The target is a carboxypeptidase regulatory-like domain-containing protein from Planctomycetaceae.

Target sequence: MITGRISGWMLCLVVLALGCGASEDEGKLPVVPASGTITVPGMETAGLTLLFLPADTTNTNAWSTVGADGRFDISTYDPGDGAAVGKYKVIISGGEGPLPEDDPRLAKIPAQYKDRDQTSWEIEITSDADSNHFDLSVE

Starting nanobody, numbered sequentially along the chain: QVQLVESGGGLVQAEGSLRLSCLVSGDTFRLYFVGWYRQAPGKQREFVARINPLGDTYYADSVRGRFTISKDNSKKTLYLQMGSLQPEDTAVYYCRLSFGDEYWGQGTQVTVSS

Modelled complex:
Amino acid sequence: MITGRISGWMLCLVVLALGCGASEDEGKLPVVPASGTITVPGMETAGLTLLFLPADTTNTNAWSTVGADGRFDISTYDPGDGAAVGKYKVIISGGEGPLPEDDPRLAKIPAQYKDRDQTSWEIEITSDADSNHFDLSVE
Amino acid sequence: QVQLVESGGGLVQAEGSLRLSCLVSGDTFRLYFVGWYRQAPGKQREFVARINPLGDTYYADSVRGRFTISKDNSKKTLYLQMGSLQPEDTAVYYCRLSFGDEYWGQGTQVTVSS
Repeated sequence: MITGRISGWMLCLVVLALGCGASEDEGKLPVVPASGTITVPGMETAGLTLLFLPADTTNTNAWSTVGADGRFDISTYDPGDGAAVGKYKVIISGGEGPLPEDDPRLAKIPAQYKDRDQTSWEIEITSDADSNHFDLSVE
Repeated sequence: QVQLVESGGGLVQAEGSLRLSCLVSGDTFRLYFVGWYRQAPGKQREFVARINPLGDTYYADSVRGRFTISKDNSKKTLYLQMGSLQPEDTAVYYCRLSFGDEYWGQGTQVTVSS
């Protein structure tokens, strides 16, 4: 199963390591591309961070930075590589991404969408990459 | 169980340099957002710098160009290289590890004398 290029670059030590530049891939889960859009009425969403919190604790957390027009690609190990198959709760996060923690948009987002226990946002990533497109809306 | 231990604080003269370290216990360090925050007496804790899991870095405007954040995934250690220190940089510095949940260290004092 080929998941694309390995982007981890490591300096090789004099002592031979398992695969120069490939040691960070050991233990990685297979990931499937996934993307979507987020809509917050009356708000530009570019730069917000989304956290994808797996229901199965053996899966790895995923995240995204929202791009232009509310589009996002999900990342786990490399930019836009997707996430492991499974169910994820989704929250908007402050303080993890590029935005200042006092960005006024964060205060205007209802608290439920920032709380892993309260969020209504849940997605399921499947092995069929064409099905992994999700539309999230603040209501 | 995640534990964070800061070190490298101390007293330094203005224009001096310090390097802070934060050792993190746990198996998933590289997959977290990690950063430095600081709190001066009588003030709210404020953001200093952070790194996302991909290695992208972000800085508060007040430290951009003077401080450099970095990490070493194999050592599970977060660093803050602080240069051109000024008295207003005096604070307790905390490391933070987060992904939905957050974990904080106990803090290390940095004091910059004029």

All structures and binding outcomes here are model predictions, and none is measured in an assay.

## Design 1: Y58D/F99Y

In the starting nanobody, our working design, CDR2 Tyr58 rests on the target's Gly97 and Pro98. CDR3 Phe99 packs against target Leu51, Leu53, Asn61, Ala62 and Trp63, a largely nonpolar strand surface.

The predicted binding call for Y58D/F99Y is a large loss, and no reliable pose emerges. Both substitutions add polarity at packing contacts, but the pair cannot show which is responsible. The working design stays.

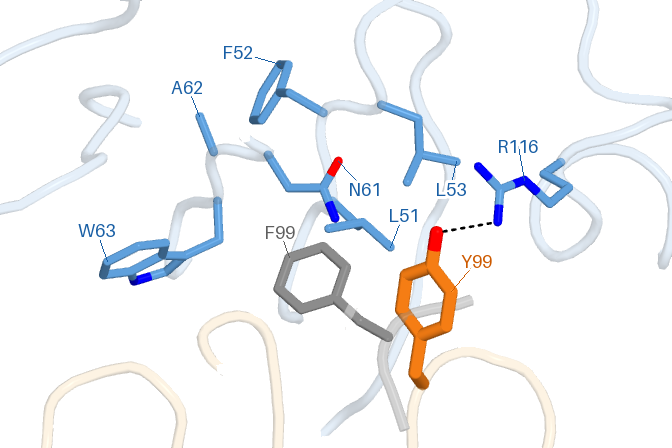
F99Y near target Leu51, Leu53, Asn61 and Trp63, with the old side chain gray, the new one orange and target residues blue. The close-ups each come from a single predicted structure, whose polar contacts are dashed; the text counts only contacts that most of the models share.

## Design 2: F33I/Y58L

The binder's CDR1 Phe33 lies against target Leu51, Trp63 and Glu96, while its Tyr58 covers target Gly97 and Pro98.

In the modelled complex, F33I/Y58L is strongly affinity-reducing and is dropped. The binder cannot be placed with confidence. Both side chains remain hydrophobic, so the shape of one ring or both may matter.

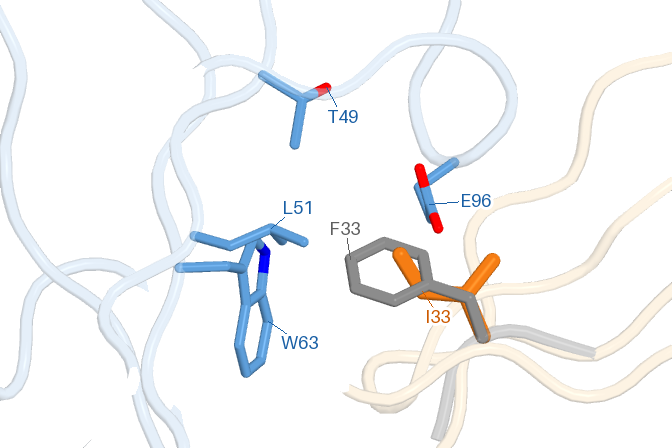
F33I overlaid on the working design's pose, near target Thr49, Leu51, Trp63 and Glu96.

## Design 3: N52L

Asn52, in the binder's CDR2, has no consistent contact with the target.

Swap in N52L and the nanobody is predicted to bind much like the working design, which is kept. Leucine reaches target Gly97, but binder Tyr58 loses that contact and binder Arg50 stops packing against target Glu96. The new packing appears to merely replace the old.

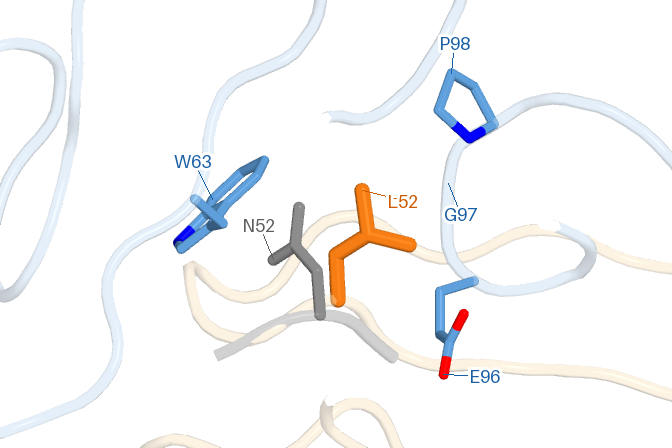
N52L near target Trp63, Glu96, Gly97 and Pro98.

## Design 4: F33W

This substitution enlarges the binder ring that meets target Leu51, Trp63 and Glu96.

The computed call for F33W is a large loss, with no trustworthy pose, so Phe33 stays. The site seems closely fitted to a phenyl ring and may lack room for an indole.

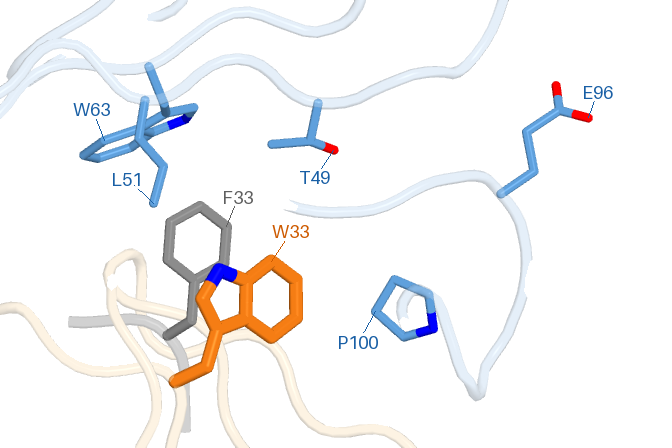
F33W near target Thr49, Leu51, Trp63 and Glu96.

## Design 5: R50W/S98Q

The binder's CDR2 Arg50 hydrogen-bonds to the backbone of target Gly95, Gly97 and Leu99, packs against Gly95 and Glu96, and forms a salt bridge with Glu101. Its CDR3 Ser98 hydrogen-bonds to target Glu96.

R50W/S98Q is predicted to reduce affinity sharply and is set aside. No dependable complex forms. Tryptophan cannot supply arginine's charge or fan of hydrogen-bond donors to this acidic loop, a plausible cause, though the longer glutamine may also contribute.

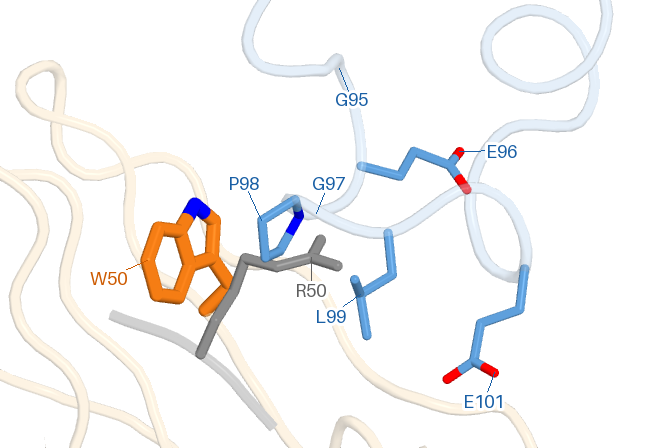
R50W beside the target loop from Gly95 to Glu101.

## Design 6: P53F/Y58D

In the binder's CDR2, Pro53 touches target Trp63, and Tyr58 lies over target Gly97 and Pro98.

With P53F/Y58D, the nanobody ends up a much weaker predicted binder with no settled pose, and the pair is discarded. Phenylalanine may crowd the tryptophan, or aspartate may be repelled by the acidic target loop; the effects cannot be separated.

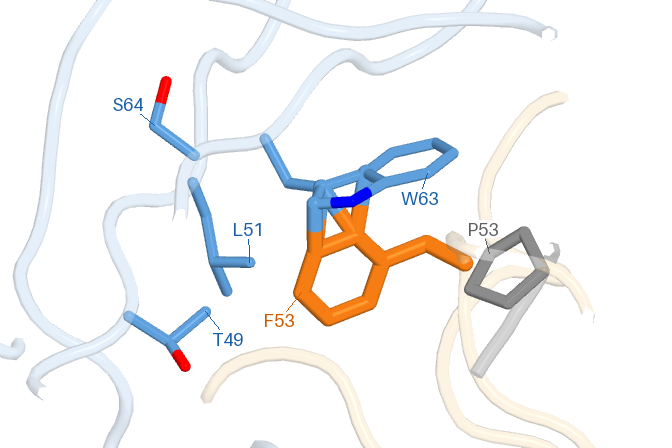
P53F near target Thr49, Leu51, Trp63 and Ser64.

## Design 7: R30Y/F99Y

The binder's CDR1 Arg30 only grazes target Glu26, Lys28 and Tyr77. Its Phe99 sits on the patch around target Leu51, Leu53 and Trp63.

The predicted call for R30Y/F99Y is a large loss, and the working design stands. The placement is unreliable. Since F99Y also appears in design 1, this says little about binder position 30.

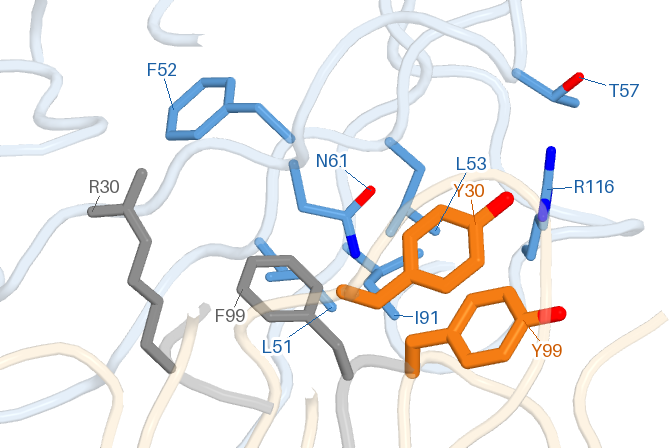
R30Y/F99Y with target Leu51, Leu53, Thr57 and Asn61.

## Design 8: F99Y

Here the only change is a hydroxyl on the binder ring that contacts target Leu51, Leu53, Asn61, Ala62 and Trp63.

In the modelled complex, F99Y is strongly affinity-reducing and is not kept. Again there is no credible pose. The hydroxyl probably meets a snug, nonpolar site with no hydrogen-bond partner. This substitution alone could account for designs 1 and 7.

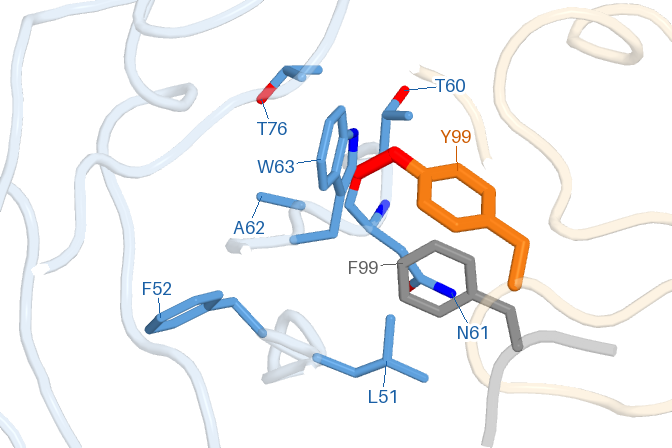
F99Y near target Leu51, Asn61, Ala62 and Trp63.

## Design 9: R96N/F99Y

The binder's CDR3 Arg96 hydrogen-bonds to the backbone of target Gly95, and its Phe99 occupies the nonpolar strand patch.

Swap in R96N/F99Y and predicted binding is far weaker, so neither is retained. The model finds no convincing arrangement. Asparagine does not rescue F99Y, and its own effect stays hidden.

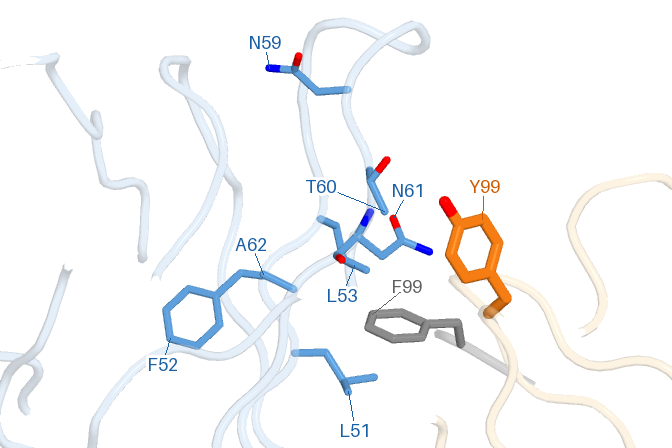
F99Y overlaid on the working design's pose, near target Leu51, Leu53, Asn61 and Ala62.

## Design 10: L31G

Leu31, in the binder's CDR1, packs against target Thr60 and Tyr77.

The computed call for L31G is a large gain, and this becomes the working design. The backbone of binder Gly31 now hydrogen-bonds to target Asn61. Binder Leu54 picks up target Tyr77, while binder Arg96 loses its bond to target Gly95. Removing the side chain probably lets CDR1 settle closer, which appears to be worth more than leucine's packing.

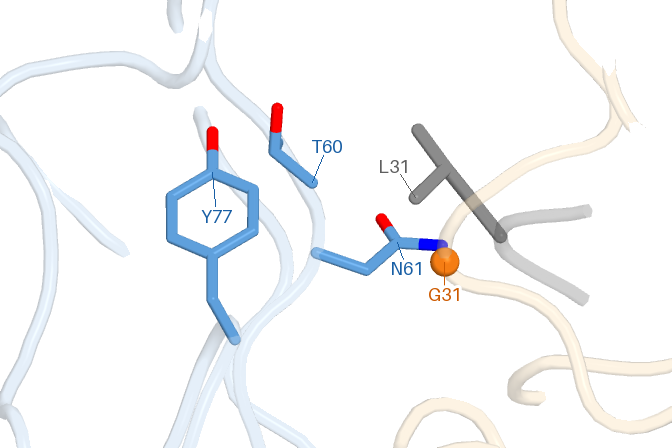
L31G near target Thr60, Asn61 and Tyr77.

## Design 11: G31S/R96K

In the working design, binder Gly31 bonds through its backbone to target Asn61, and binder Arg96 forms a salt bridge with target Glu101.

G31S/R96K is predicted to be affinity-enhancing and becomes the new working design. Ser31 both hydrogen-bonds to and packs against target Asn61, and Lys96 keeps the salt bridge. The binder's Arg30 and Arg50 gain hydrogen bonds to the backbones of target Thr76 and Leu99, respectively. Serine plausibly adds a polar contact with little bulk, but neither substitution can take sole credit.

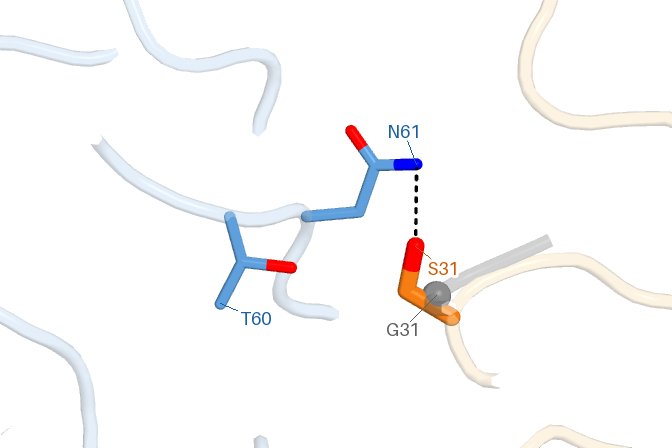
G31S beside target Thr60 and Asn61.

## Design 12: F33Y

Binder Phe33 still packs against target Leu51, Trp63 and Glu96.

Swap in F33Y and the nanobody is predicted to bind much more weakly, so it is dropped. Tyrosine hydrogen-bonds to and touches target Glu96 but leaves Leu51 and Trp63. Binder Asn52 also bonds to target Glu96, and binder Phe47 reaches target Pro98 and Leu99. However, binder Ser31 loses its bond to target Asn61, and binder Tyr37 and Arg50 lose packing on target Glu101 and Glu96. The hydroxyl seems to shift the interface, trading away valuable nonpolar contact.

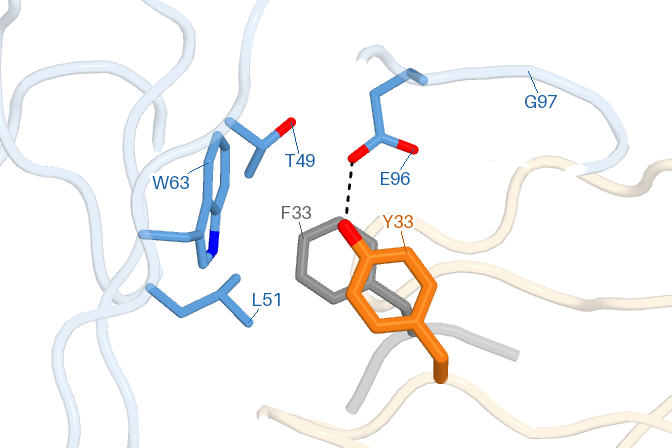
F33Y near target Leu51, Trp63, Glu96 and Gly97.

## Design 13: S31L/L54F

Binder Ser31 engages target Asn61, while CDR2 Leu54 rests on target Trp63, Tyr77, Asp78 and Pro79.

The predicted call for S31L/L54F is a large loss, and design 11 remains the working design. Leu31 finds no stable partner, and Phe54 exchanges target Tyr77 for Ser75. Binder Tyr32 now touches target Asn61, but binder Arg50 loses its salt bridge to target Glu101. Added bulk at either position could be displacing the binder.

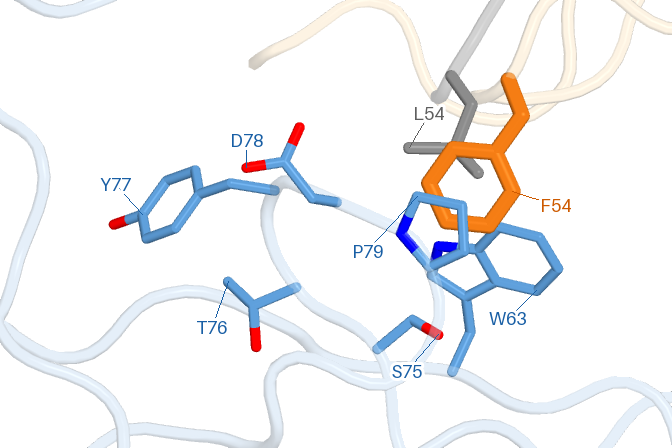
L54F near target Trp63, Ser75, Tyr77, Asp78 and Pro79.

## Design 14: F99L

Binder Phe99 spans target Leu51, Leu53, Asn61, Ala62 and Trp63.

In the modelled complex, F99L is strongly affinity-reducing and is left behind. Leucine retains only target Asn61, through packing and a backbone hydrogen bond. Binder Arg30 lets go of target Thr76 and Tyr77, and binder Ser31 loses its bond to target Asn61. Together with F99Y, this suggests the patch needs both the reach of a ring and a nonpolar tip.

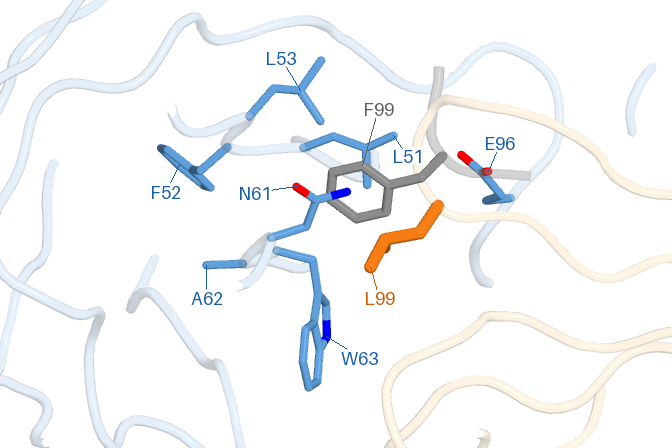
F99L near target Leu51, Leu53, Asn61 and Trp63.

## Design 15: F33Y/F99Y

The binder's Phe33 and Phe99 both pack against target Leu51 and Trp63.

With F33Y/F99Y, the nanobody ends up a far weaker predicted binder, and the working design is unchanged. No reliable pose results. Each hydroxyl is unfavorable alone, and nothing suggests that they compensate for each other.

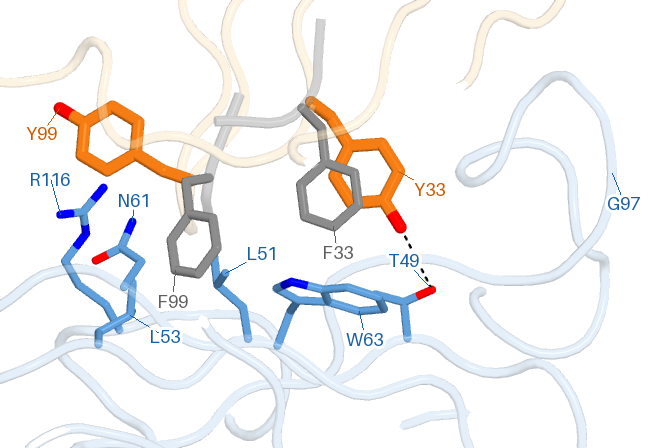
F33Y/F99Y with target Leu51, Leu53, Asn61 and Trp63.

## Design 16: S31L

This restores the binder's original leucine in place of the serine that bonds to target Asn61.

The computed call for S31L is a large loss, so serine stays. Leucine returns to target Thr60 and Tyr77, giving up Asn61. Binder Arg30 trades its backbone partner, target Thr76, for Glu24 and comes close to the like-charged Lys28. Bulk here likely pushes CDR1 out of place, and it could explain design 13 without any harm from L54F.

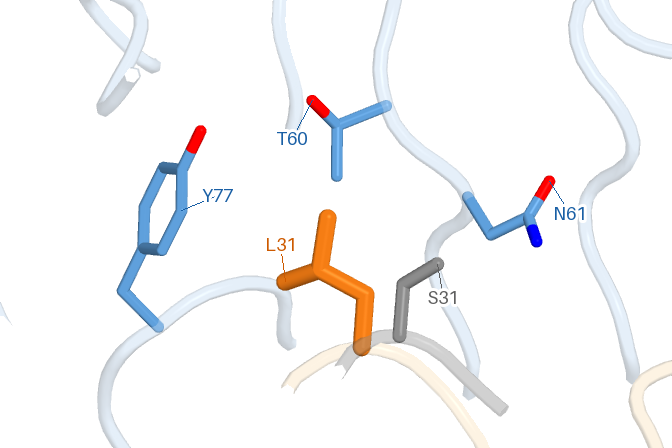
S31L near target Thr60, Asn61 and Tyr77.

## Design 17: S31Y

Binder Ser31, the partner of target Asn61, is exchanged for a larger hydroxyl-bearing residue.

S31Y is predicted to reduce affinity greatly and is not adopted. Tyrosine packs on target Tyr77 instead of Asn61, and binder Arg30 loses target Thr76 and Tyr77. As with leucine, size seems to be the problem, and a hydroxyl does not make up for it.

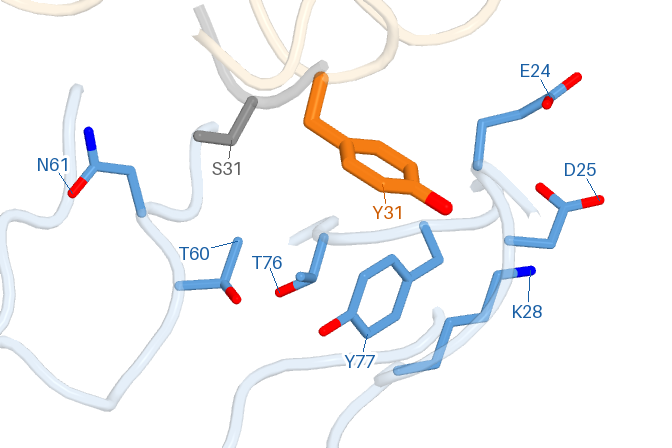
S31Y near target Thr60, Asn61, Thr76 and Tyr77.

## Design 18: Y58H

Binder Tyr58 lies against target Gly97 and Pro98.

Swap in Y58H and the nanobody is predicted to bind about as well as the working design, which is kept. Histidine holds target Pro98 but not Gly97. A smaller flat ring on the proline appears sufficient.

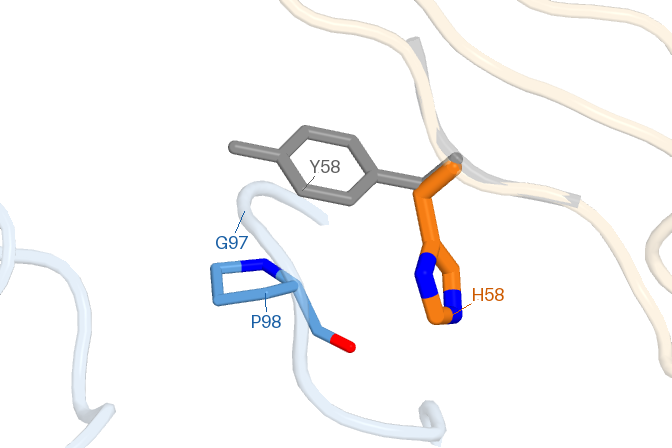
Y58H beside target Gly97 and Pro98.

## What the predictions favor

The best design is design 11, which carries L31S/R96K relative to the start. It has a confidently modelled interface and is predicted to bind far better than the starting nanobody.

Final sequence: QVQLVESGGGLVQAEGSLRLSCLVSGDTFRSYFVGWYRQAPGKQREFVARINPLGDTYYADSVRGRFTISKDNSKKTLYLQMGSLQPEDTAVYYCKLSFGDEYWGQGTQVTVSS

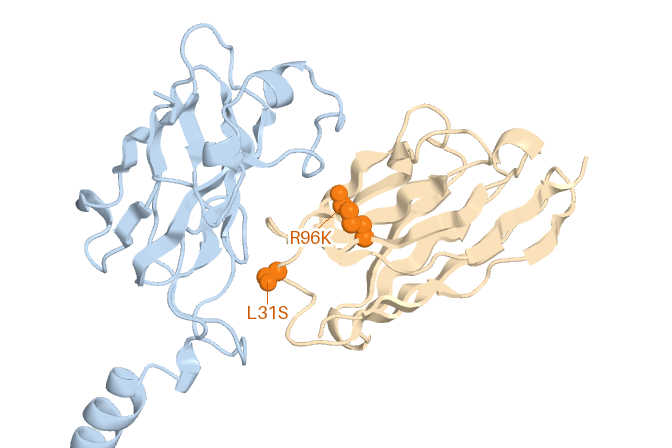
The final complex, with the target pale blue, the binder pale orange and the side chains that differ from the start as orange spheres.

The predictions favor phenylalanine at binder positions 33 and 99, against the target's nonpolar surface around Leu51 and Trp63. Binder Pro53 and Leu54 add packing on target Trp63, though neither is varied alone.

At binder position 31, they favor a small residue, glycine or serine, that can hydrogen-bond to target Asn61. With serine there, binder Arg30 engages target Thr60, Thr76 and Tyr77.

The target's acidic loop from Gly95 to Glu101 is met by positive charge and hydrogen-bond donors: binder Arg50 and Lys96 pair with target Glu101, supported by binder Tyr37, and binder Ser98 bonds to target Glu96. Binder Asp101 pairs with target Arg116. These roles rest mainly on the modelled contacts. Binder position 58 accepts tyrosine or histidine over target Pro98, and position 52 tolerates leucine without benefit.

The predictions argue against bulk at binder position 31, tyrosine or tryptophan at 33, and tyrosine or leucine at 99. A new hydrogen bond does not appear to repay the loss of packing on target Leu51 and Trp63.